# Binder mutations against phosphoglycerate mutase

The target is bacterial 2,3-diphosphoglycerate-dependent phosphoglycerate mutase.

Target sequence: MRVIFVRHGESEANVGDFVNDNPARPVALTSRGWAQAREAAETLRRVPFVCAYASEFLRARQTATAILTHHRCALEIDARLNERISGLDGQPTAVFTDLVRSDPVHIRPPGGESFVEQMERLGRFLEAIQGRSHEGGTVLAVSHENPIMAVRALAGTPANEAARGHIPNCGWLEIEWPPT

Starting binder: MNLDEPFYLRLKNGNFFRYRVGEFPGVLRFFEWLLEDTKDEKESEEYKNYKLLYKQAKERYERELSK

Backbone model:
């Protein structure tokens, strides 16, 4: 099964440099975020997606909306694609970065999840969609930077390297699942 | 107004996208931006799709204001 993970386009949280880990708080794409999502939609226009998934977050659903204007496949909302829970919703991103810096793989923020717990959550997502996929089709999954780095670790990148990784807004990661 | 109430925006090809009432400021703003950005391509499928989604979002928003 081929899966393409897309990081949502630039959002108000990216510009304001704050954490949003509460999907009930509507943090929208910026105009630049929409432009990024339109470019991603054109790049992916001819990929034959059989299924599409997005996190519960407004910015991920908006990005998926732009991408899927060229496709007929249905969009499902899946909380396993949500941004990392940090317990720091609304706080500057530096607060989160400083909190986990000494052990980005294992530190669990109070009220949040560790990078390893994200790997487990994304592993459950991948197992679930593999059981629902027909004949090894291509799947779209619109998610966030931290979950996509967790997927990179599941795909074989050393966890310490993946946990420190970055992906640009509307950048994407393609994996084969399960790994060969 | 129930901010968690879902609504759906639909394309002619059968695809649909779920949003919530509390998300309207962000949802409306970027469709307005997208229409302005693509206004010189009004015959394009992209412009027509965004216009269709915007119309539905705007009509739903206006219904919420009248409650």
């Amino acid at each position: 099964m081929r899966v393409i993970f897309v990081r949502h386009g630039e959002s108000e949280a990216n510009v304001g440099d704050f954490v949003n880990d509460n999907p009930a708080r509507p943090v929208a794409l910026t105009s630049r975020g929409w432009a990024q999502a339109r470019e991603a939609a054109e790049t992916l226009r001819r990929v034959p997606f059989v299924c599409a998934y997005a996190s519960e977050f407004l910015r991920a659903r908006q990005t998926a909306t732009a991408i899927l204007t060229h496709h007929r496949c249905a969009l499902e909302i899946d909380a396993r694609l949500n941004e990392r829970i940090s317990g720091l919703d609304g706080q500057p991103t530096a607060v989160f970065t400083d909190l986990v810096r000494s052990d980005p793989v294992h530190i669990r923020p109070p009220g949040g999840e560790s990078f390893v717990e994200q790997m487990e959550r994304l592993g459950r997502f991948l197992e679930a969609i593999q059981g629902r996929s027909h004949e090894g089709g291509t799947v779209l999954a619109v998610s966030h930077e931290n979950p996509i780095m967790a997927v990179r670790a599941l795909a074989g990148t050393p966890a310490n390297e993946a946990a420190r990784g970055h992906i640009p807004n509307c950048g994407w990661l393609e994996i084969e699942w399960p790994p060969t | 107004m129930n901010l968690d109430e879902p609504f759906y925006l639909r394309l002619k090809n059968g695809n649909f996208f779920r949003y919530r009432v509390g998300e309207f400021p962000g949802v409306l703003r970027f469709f307005e931006w997208l229409l302005e950005d693509t206004k010189d391509e009004k015959e394009s499928e992209e412009y027509k799709n965004y216009k269709l989604l915007y119309k539905q979002a705007k009509e739903r928003y206006e219904r919420e204001l009248s409650k």

Nothing here is measured; all structures and outcomes are computed predictions.

## Candidate 1

Problem: Which way does binding move with valine in place of the binder's Phe16 and leucine in place of its Thr38?

Solution: Upward, as predicted, making this the incumbent, the design later mutations build on. Position 16 still only grazes target Leu75. Leu38, like threonine, rests against target Arg38 and may better suit its hydrocarbon stem, though neither mutation is tested alone.

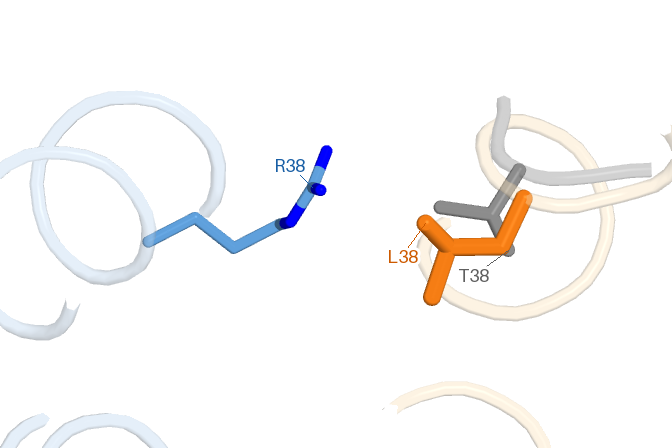
Leucine (orange) in place of Thr38 (gray), with target Arg38 (blue). Each close-up shows one of several predicted models, with close polar atoms joined by dashes; the description keeps to bonds found in a majority of the models.

## Candidate 2

Problem: Do tyrosine in place of Arg20 and isoleucine in place of Gly22 reduce affinity?

Solution: Yes, predicted affinity falls sharply, and no reliable pose emerges. Arg20 hydrogen-bonds to the backbone of target Pro23, while Gly22 skims target Pro26. Losing the bond or crowding that loop could be responsible.

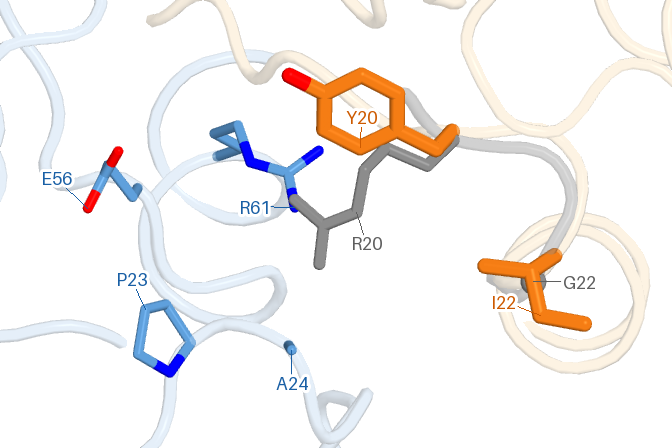
Tyrosine and isoleucine in place of Arg20 and Gly22, overlaid near target Pro23 and Arg61.

## Candidate 3

Problem: Do glutamate in place of Asn13 and phenylalanine in place of Leu38 affect binding?

Solution: They seem to: modelled binding weakens greatly. From its loop, Asn13 hydrogen-bonds to target His71 and Arg72, whereas glutamate holds no lasting contact. Phe38 still meets target Arg38, so the lost loop bonds are the likelier cause.

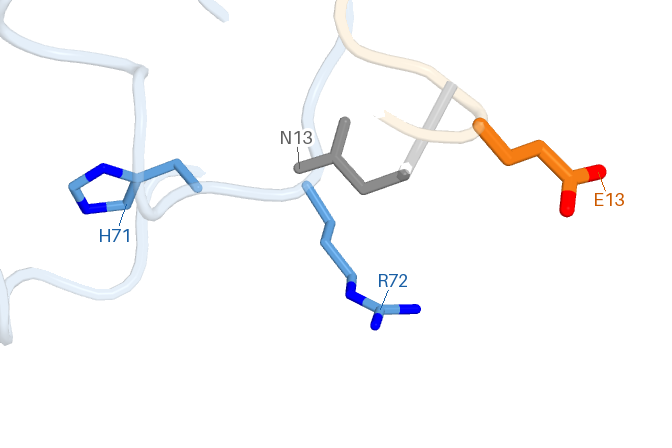
Glutamate in place of Asn13, with target His71 and Arg72.

## Candidate 4

Problem: How do glutamine in place of Tyr19 and phenylalanine in place of Leu38 look for binding?

Solution: Very poor; predicted binding deteriorates steeply, leaving the pose uncertain. Tyr19, on the second strand, lies against target Leu58 and hydrogen-bonds to target Thr65. Glutamine may miss the ring's packing, but Phe38, shared with candidate 3, could also contribute.

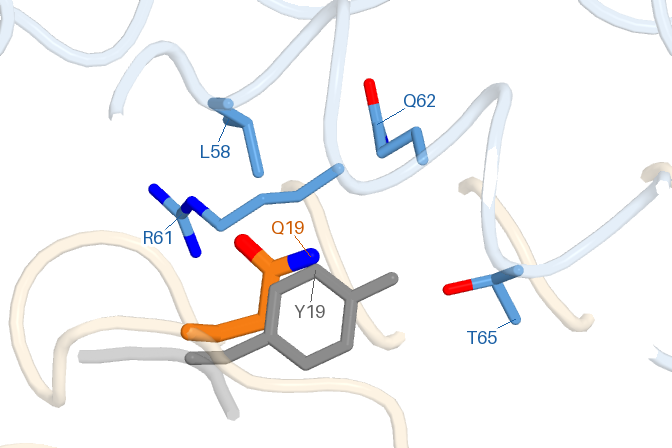
Glutamine in place of Tyr19, overlaid near target Leu58 and Thr65.

## Candidate 5

Problem: Would binding be better or worse with serine in place of Phe17 and valine in place of Glu23?

Solution: Far worse, by prediction, with no dependable placement. Phe17 covers target Thr65, Leu68 and Leu75, and Glu23 forms a salt bridge with target Arg61. Serine lacks the nonpolar bulk and valine the charge; either loss might matter.

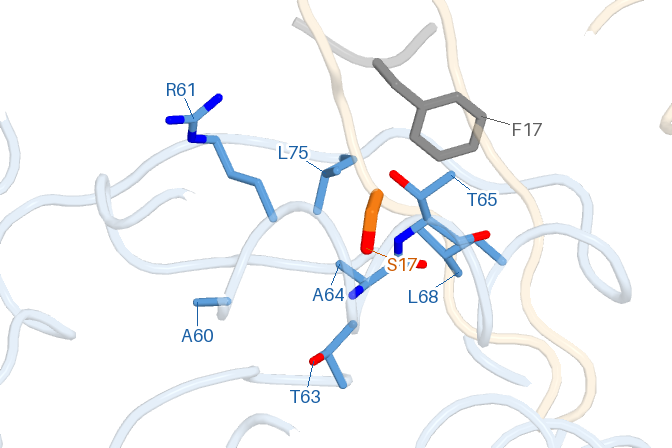
Serine in place of Phe17, overlaid near target Thr65, Leu68 and Leu75.

## Candidate 6

Problem: Are glutamate in place of Asn15 and glutamine in place of Arg20 bad news?

Solution: Yes, computed binding suffers badly, and the pose is unresolved. Asn15 hydrogen-bonds to the target backbone at Leu68, His71 and Cys73. Its amide can donate to backbone carbonyls, which glutamate cannot. That may explain the drop, as may losing Arg20.

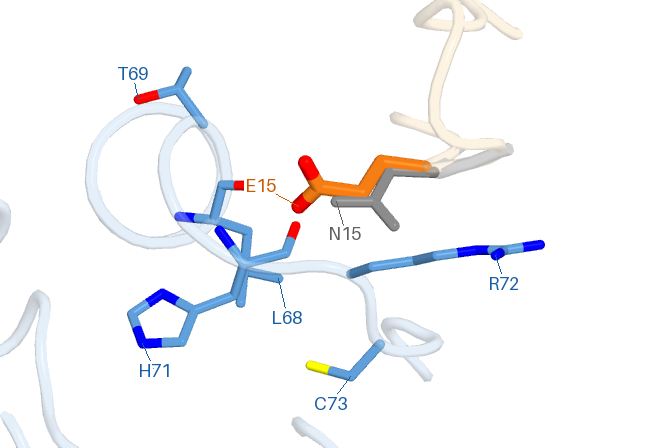
Glutamate in place of Asn15, overlaid near target Leu68, His71 and Cys73.

## Candidate 7

Problem: Which way does binding move with tyrosine in place of Gly22 and isoleucine in place of Asp37?

Solution: Steeply downward in the prediction, without a trustworthy pose. Asp37 touches target Trp34 and pairs with the charge of target Arg38. Isoleucine cannot form that salt bridge, and bulk at position 22 may again crowd the target.

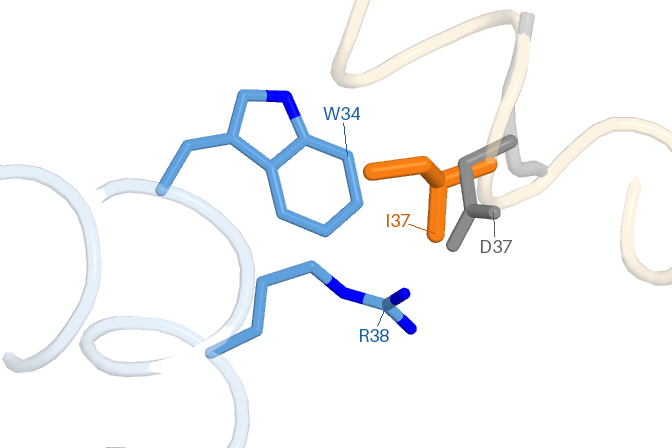
Isoleucine in place of Asp37, overlaid near target Trp34 and Arg38.

## Candidate 8

Problem: Do serine in place of Arg18 and valine in place of Leu34 reduce affinity?

Solution: No, predicted affinity increases, and this becomes the incumbent. Position 18 keeps its backbone hydrogen bond to target Arg61 while shedding a positive charge, perhaps easing repulsion. Val34 stays against target Trp34 but leaves target Arg38, which gains a salt bridge to binder Glu41. Either mutation could account for the gain.

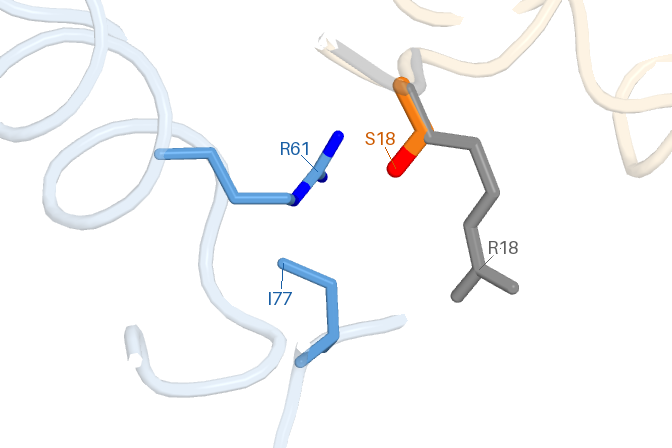
Serine in place of Arg18, with target Arg61 and Ile77.

## Candidate 9

Problem: Do alanine in place of Asn13 and lysine in place of Tyr50 affect binding?

Solution: Apparently so: modelled binding weakens severely, and placement is doubtful. Alanine cannot make Asn13's side-chain bond to target His71. Tyr50, on the second helix, leans on target Trp34 and Thr69, a surface that may suit charged lysine poorly.

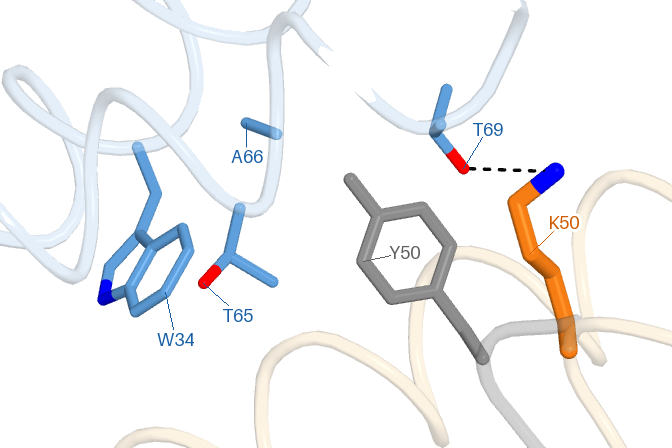
Lysine in place of Tyr50, with target Trp34 and Thr69.

## Candidate 10

Problem: How do serine in place of Phe30 and threonine in place of Trp33 look?

Solution: Unremarkable, with predicted binding about unchanged, so the incumbent stays. Phe30 nestles against target Leu29, Trp34 and Gln62; serine hydrogen-bonds to the last two, possibly compensating for the missing ring. Thr33 gives up target Thr30 but still reaches target Ser31.

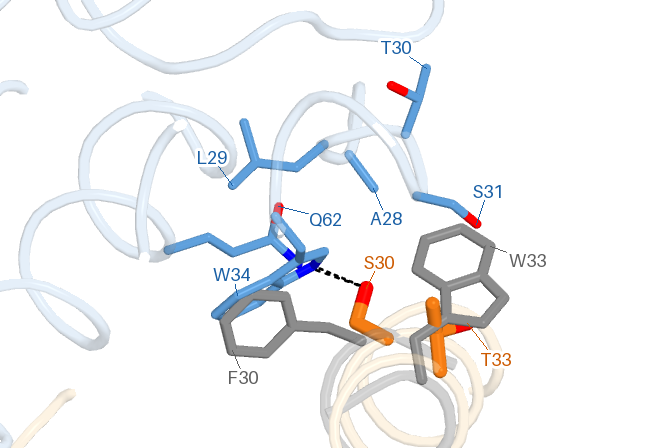
Serine and threonine in place of Phe30 and Trp33, with target Ser31, Trp34 and Gln62.

## Candidate 11

Problem: Would binding be better or worse with leucine in place of Phe30 and histidine in place of Trp33?

Solution: Worse, the prediction suggests. His33 retains target Ser31, as threonine does. Leu30, however, loses target Gln62 and cannot offer serine's hydrogen bonds, which may explain the difference.

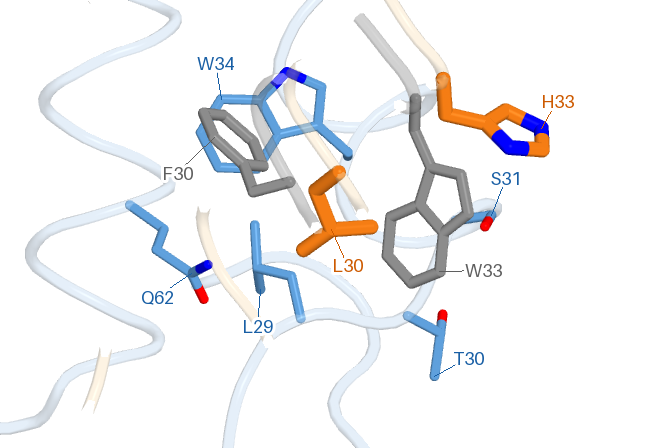
Leucine and histidine in place of Phe30 and Trp33, with target Ser31, Trp34 and Gln62.

## Candidate 12

Problem: Are histidine in place of Phe17 and tyrosine in place of Glu23 bad news?

Solution: Yes, expected binding suffers heavily, with no settled pose. Histidine is more polar than phenylalanine, perhaps too polar for target Leu68 and Leu75. Uncharged tyrosine also forfeits the salt bridge to target Arg61.

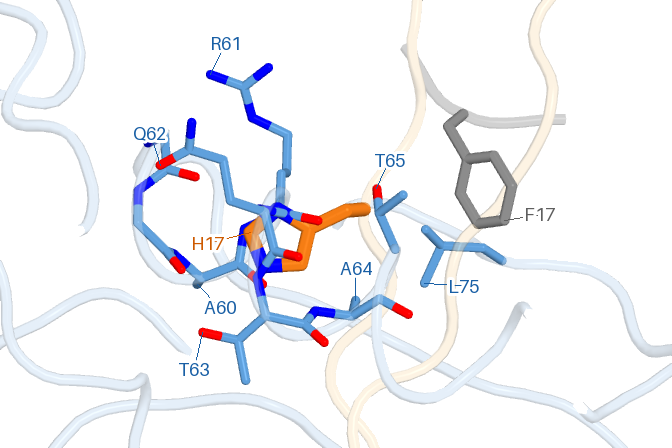
Histidine in place of Phe17, overlaid near target Arg61, Thr65 and Leu75.

## Candidate 13

Problem: Which way does binding move with histidine in place of Val27 and leucine in place of Trp33?

Solution: Sharply downward, as modelled. Val27 only brushes the target, whereas histidine presses on target Trp34 and Gln62. Leu33 scarcely reaches target Ser31, and binder Gly26 loses its bond to target Gln62. Added bulk may shift the first helix, though the contacts leave the cause unclear.

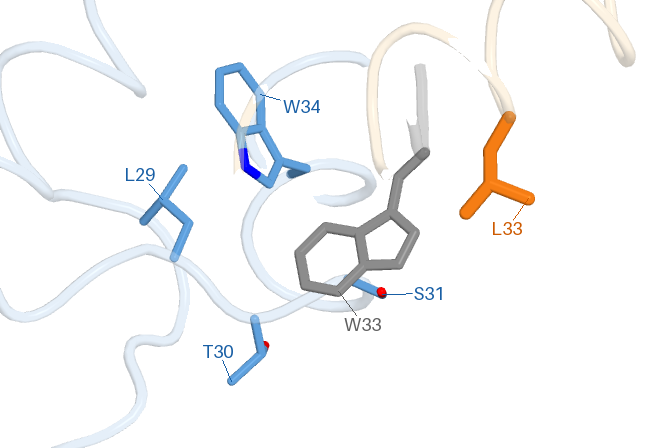
Leucine in place of Trp33, with target Thr30 and Ser31.

## Candidate 14

Problem: Do methionine in place of Asn13 and alanine in place of Val34 reduce affinity?

Solution: Yes, predicted affinity plunges, and no convincing pose forms. Methionine lacks the amide that bonds to target His71, and alanine offers target Trp34 less surface than valine. Both may contribute.

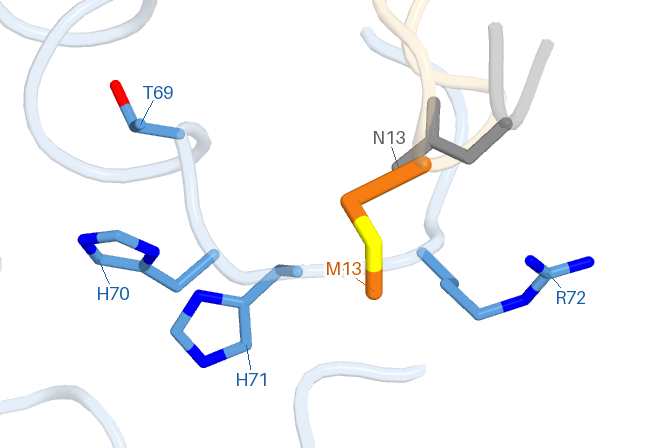
Methionine in place of Asn13, with target His71 and Arg72.

## Candidate 15

Problem: Do tyrosine in place of Gly26 and glutamine in place of Asn49 affect binding?

Solution: They seem to: computed binding weakens greatly. Tyr26 reaches target Pro26, Ala28 and Leu58, but glycine's backbone bond to target Gln62 disappears. The longer Gln49 loses asparagine's bond to the backbone of target Thr69. The new packing apparently cannot repay these losses.

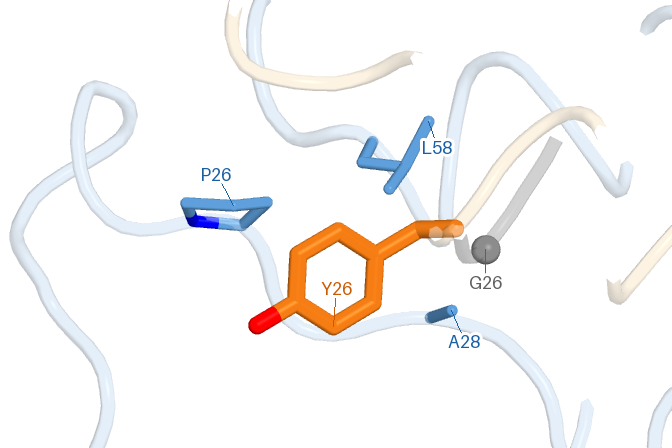
Tyrosine in place of Gly26, with target Pro26, Ala28 and Leu58.

## Candidate 16

Problem: How do leucine in place of Phe30 and glutamate in place of Leu38 look?

Solution: Very poor; predicted binding deteriorates sharply. Leu30 meets target Trp34 and Thr65 but again misses target Gln62, a possible cause. Leu38 only grazes target Arg38 in the incumbent, and glutamate finds no stable partner despite its complementary charge.

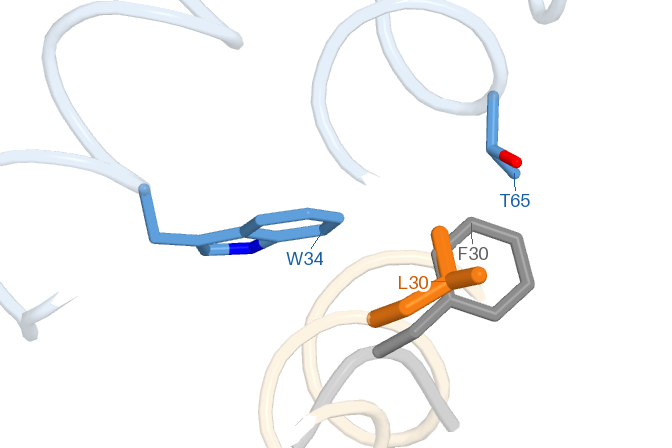
Leucine in place of Phe30, overlaid near target Trp34 and Thr65.

## Candidate 17

Problem: Would binding be better or worse with tyrosine in place of Phe17 and lysine in place of Val27?

Solution: Much worse, by prediction, with no credible pose. Tyrosine adds a hydroxyl where Phe17 meets target Leu68 and Leu75, and lysine brings length and charge near target Leu58. Burying either polar group could be costly.

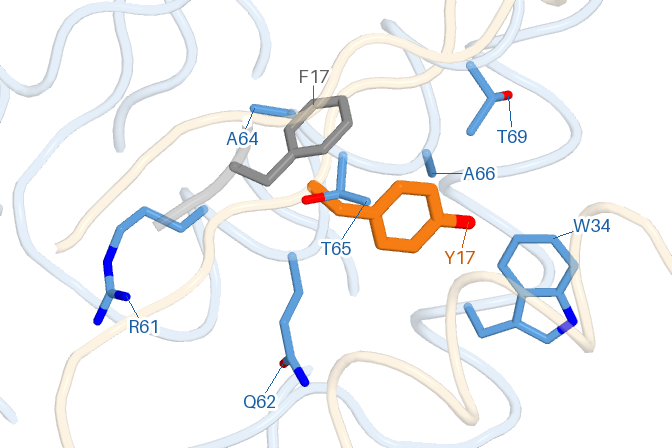
Tyrosine in place of Phe17, overlaid near target Ala64 and Thr65.

## What the target wants

Candidate 8 is the best overall, predicted to bind far better than the start, with a confidently modelled interface. It carries valine in place of Phe16, serine in place of Arg18, valine in place of Leu34 and leucine in place of Thr38.

Final binder: MNLDEPFYLRLKNGNVFSYRVGEFPGVLRFFEWVLEDLKDEKESEEYKNYKLLYKQAKERYERELSK

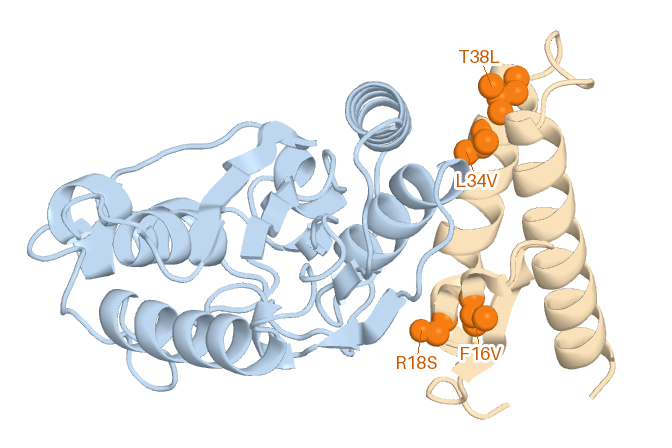
The final complex, with target pale blue, binder pale orange and mutated side chains as orange spheres.

Because mutations come in pairs, single-position preferences are inferences. Along the binder's loop and second strand, the predictions favor asparagines at 13 and 15 for bonding to the target backbone, a nonpolar ring at 17, tyrosine at 19 and arginine at 20. Near target Arg61, they favor a small neutral residue at 18 and an acid at 23.

On the binder's helices, they favor valine at 34, aspartate at 37 and tyrosine at 50 around target Trp34, leucine at 38, and asparagine at 49 for target Thr69. Binder Glu41 and Glu46, never varied, pair with target Arg38. Position 30 fares best when it reaches both target Trp34 and Gln62, whether as phenylalanine or as serine accompanied by Thr33.

The predictions argue against bulk at binder positions 22, 26 and 27, polar groups at 17, leucine at 30, and replacing the short amides that hold the target's backbone.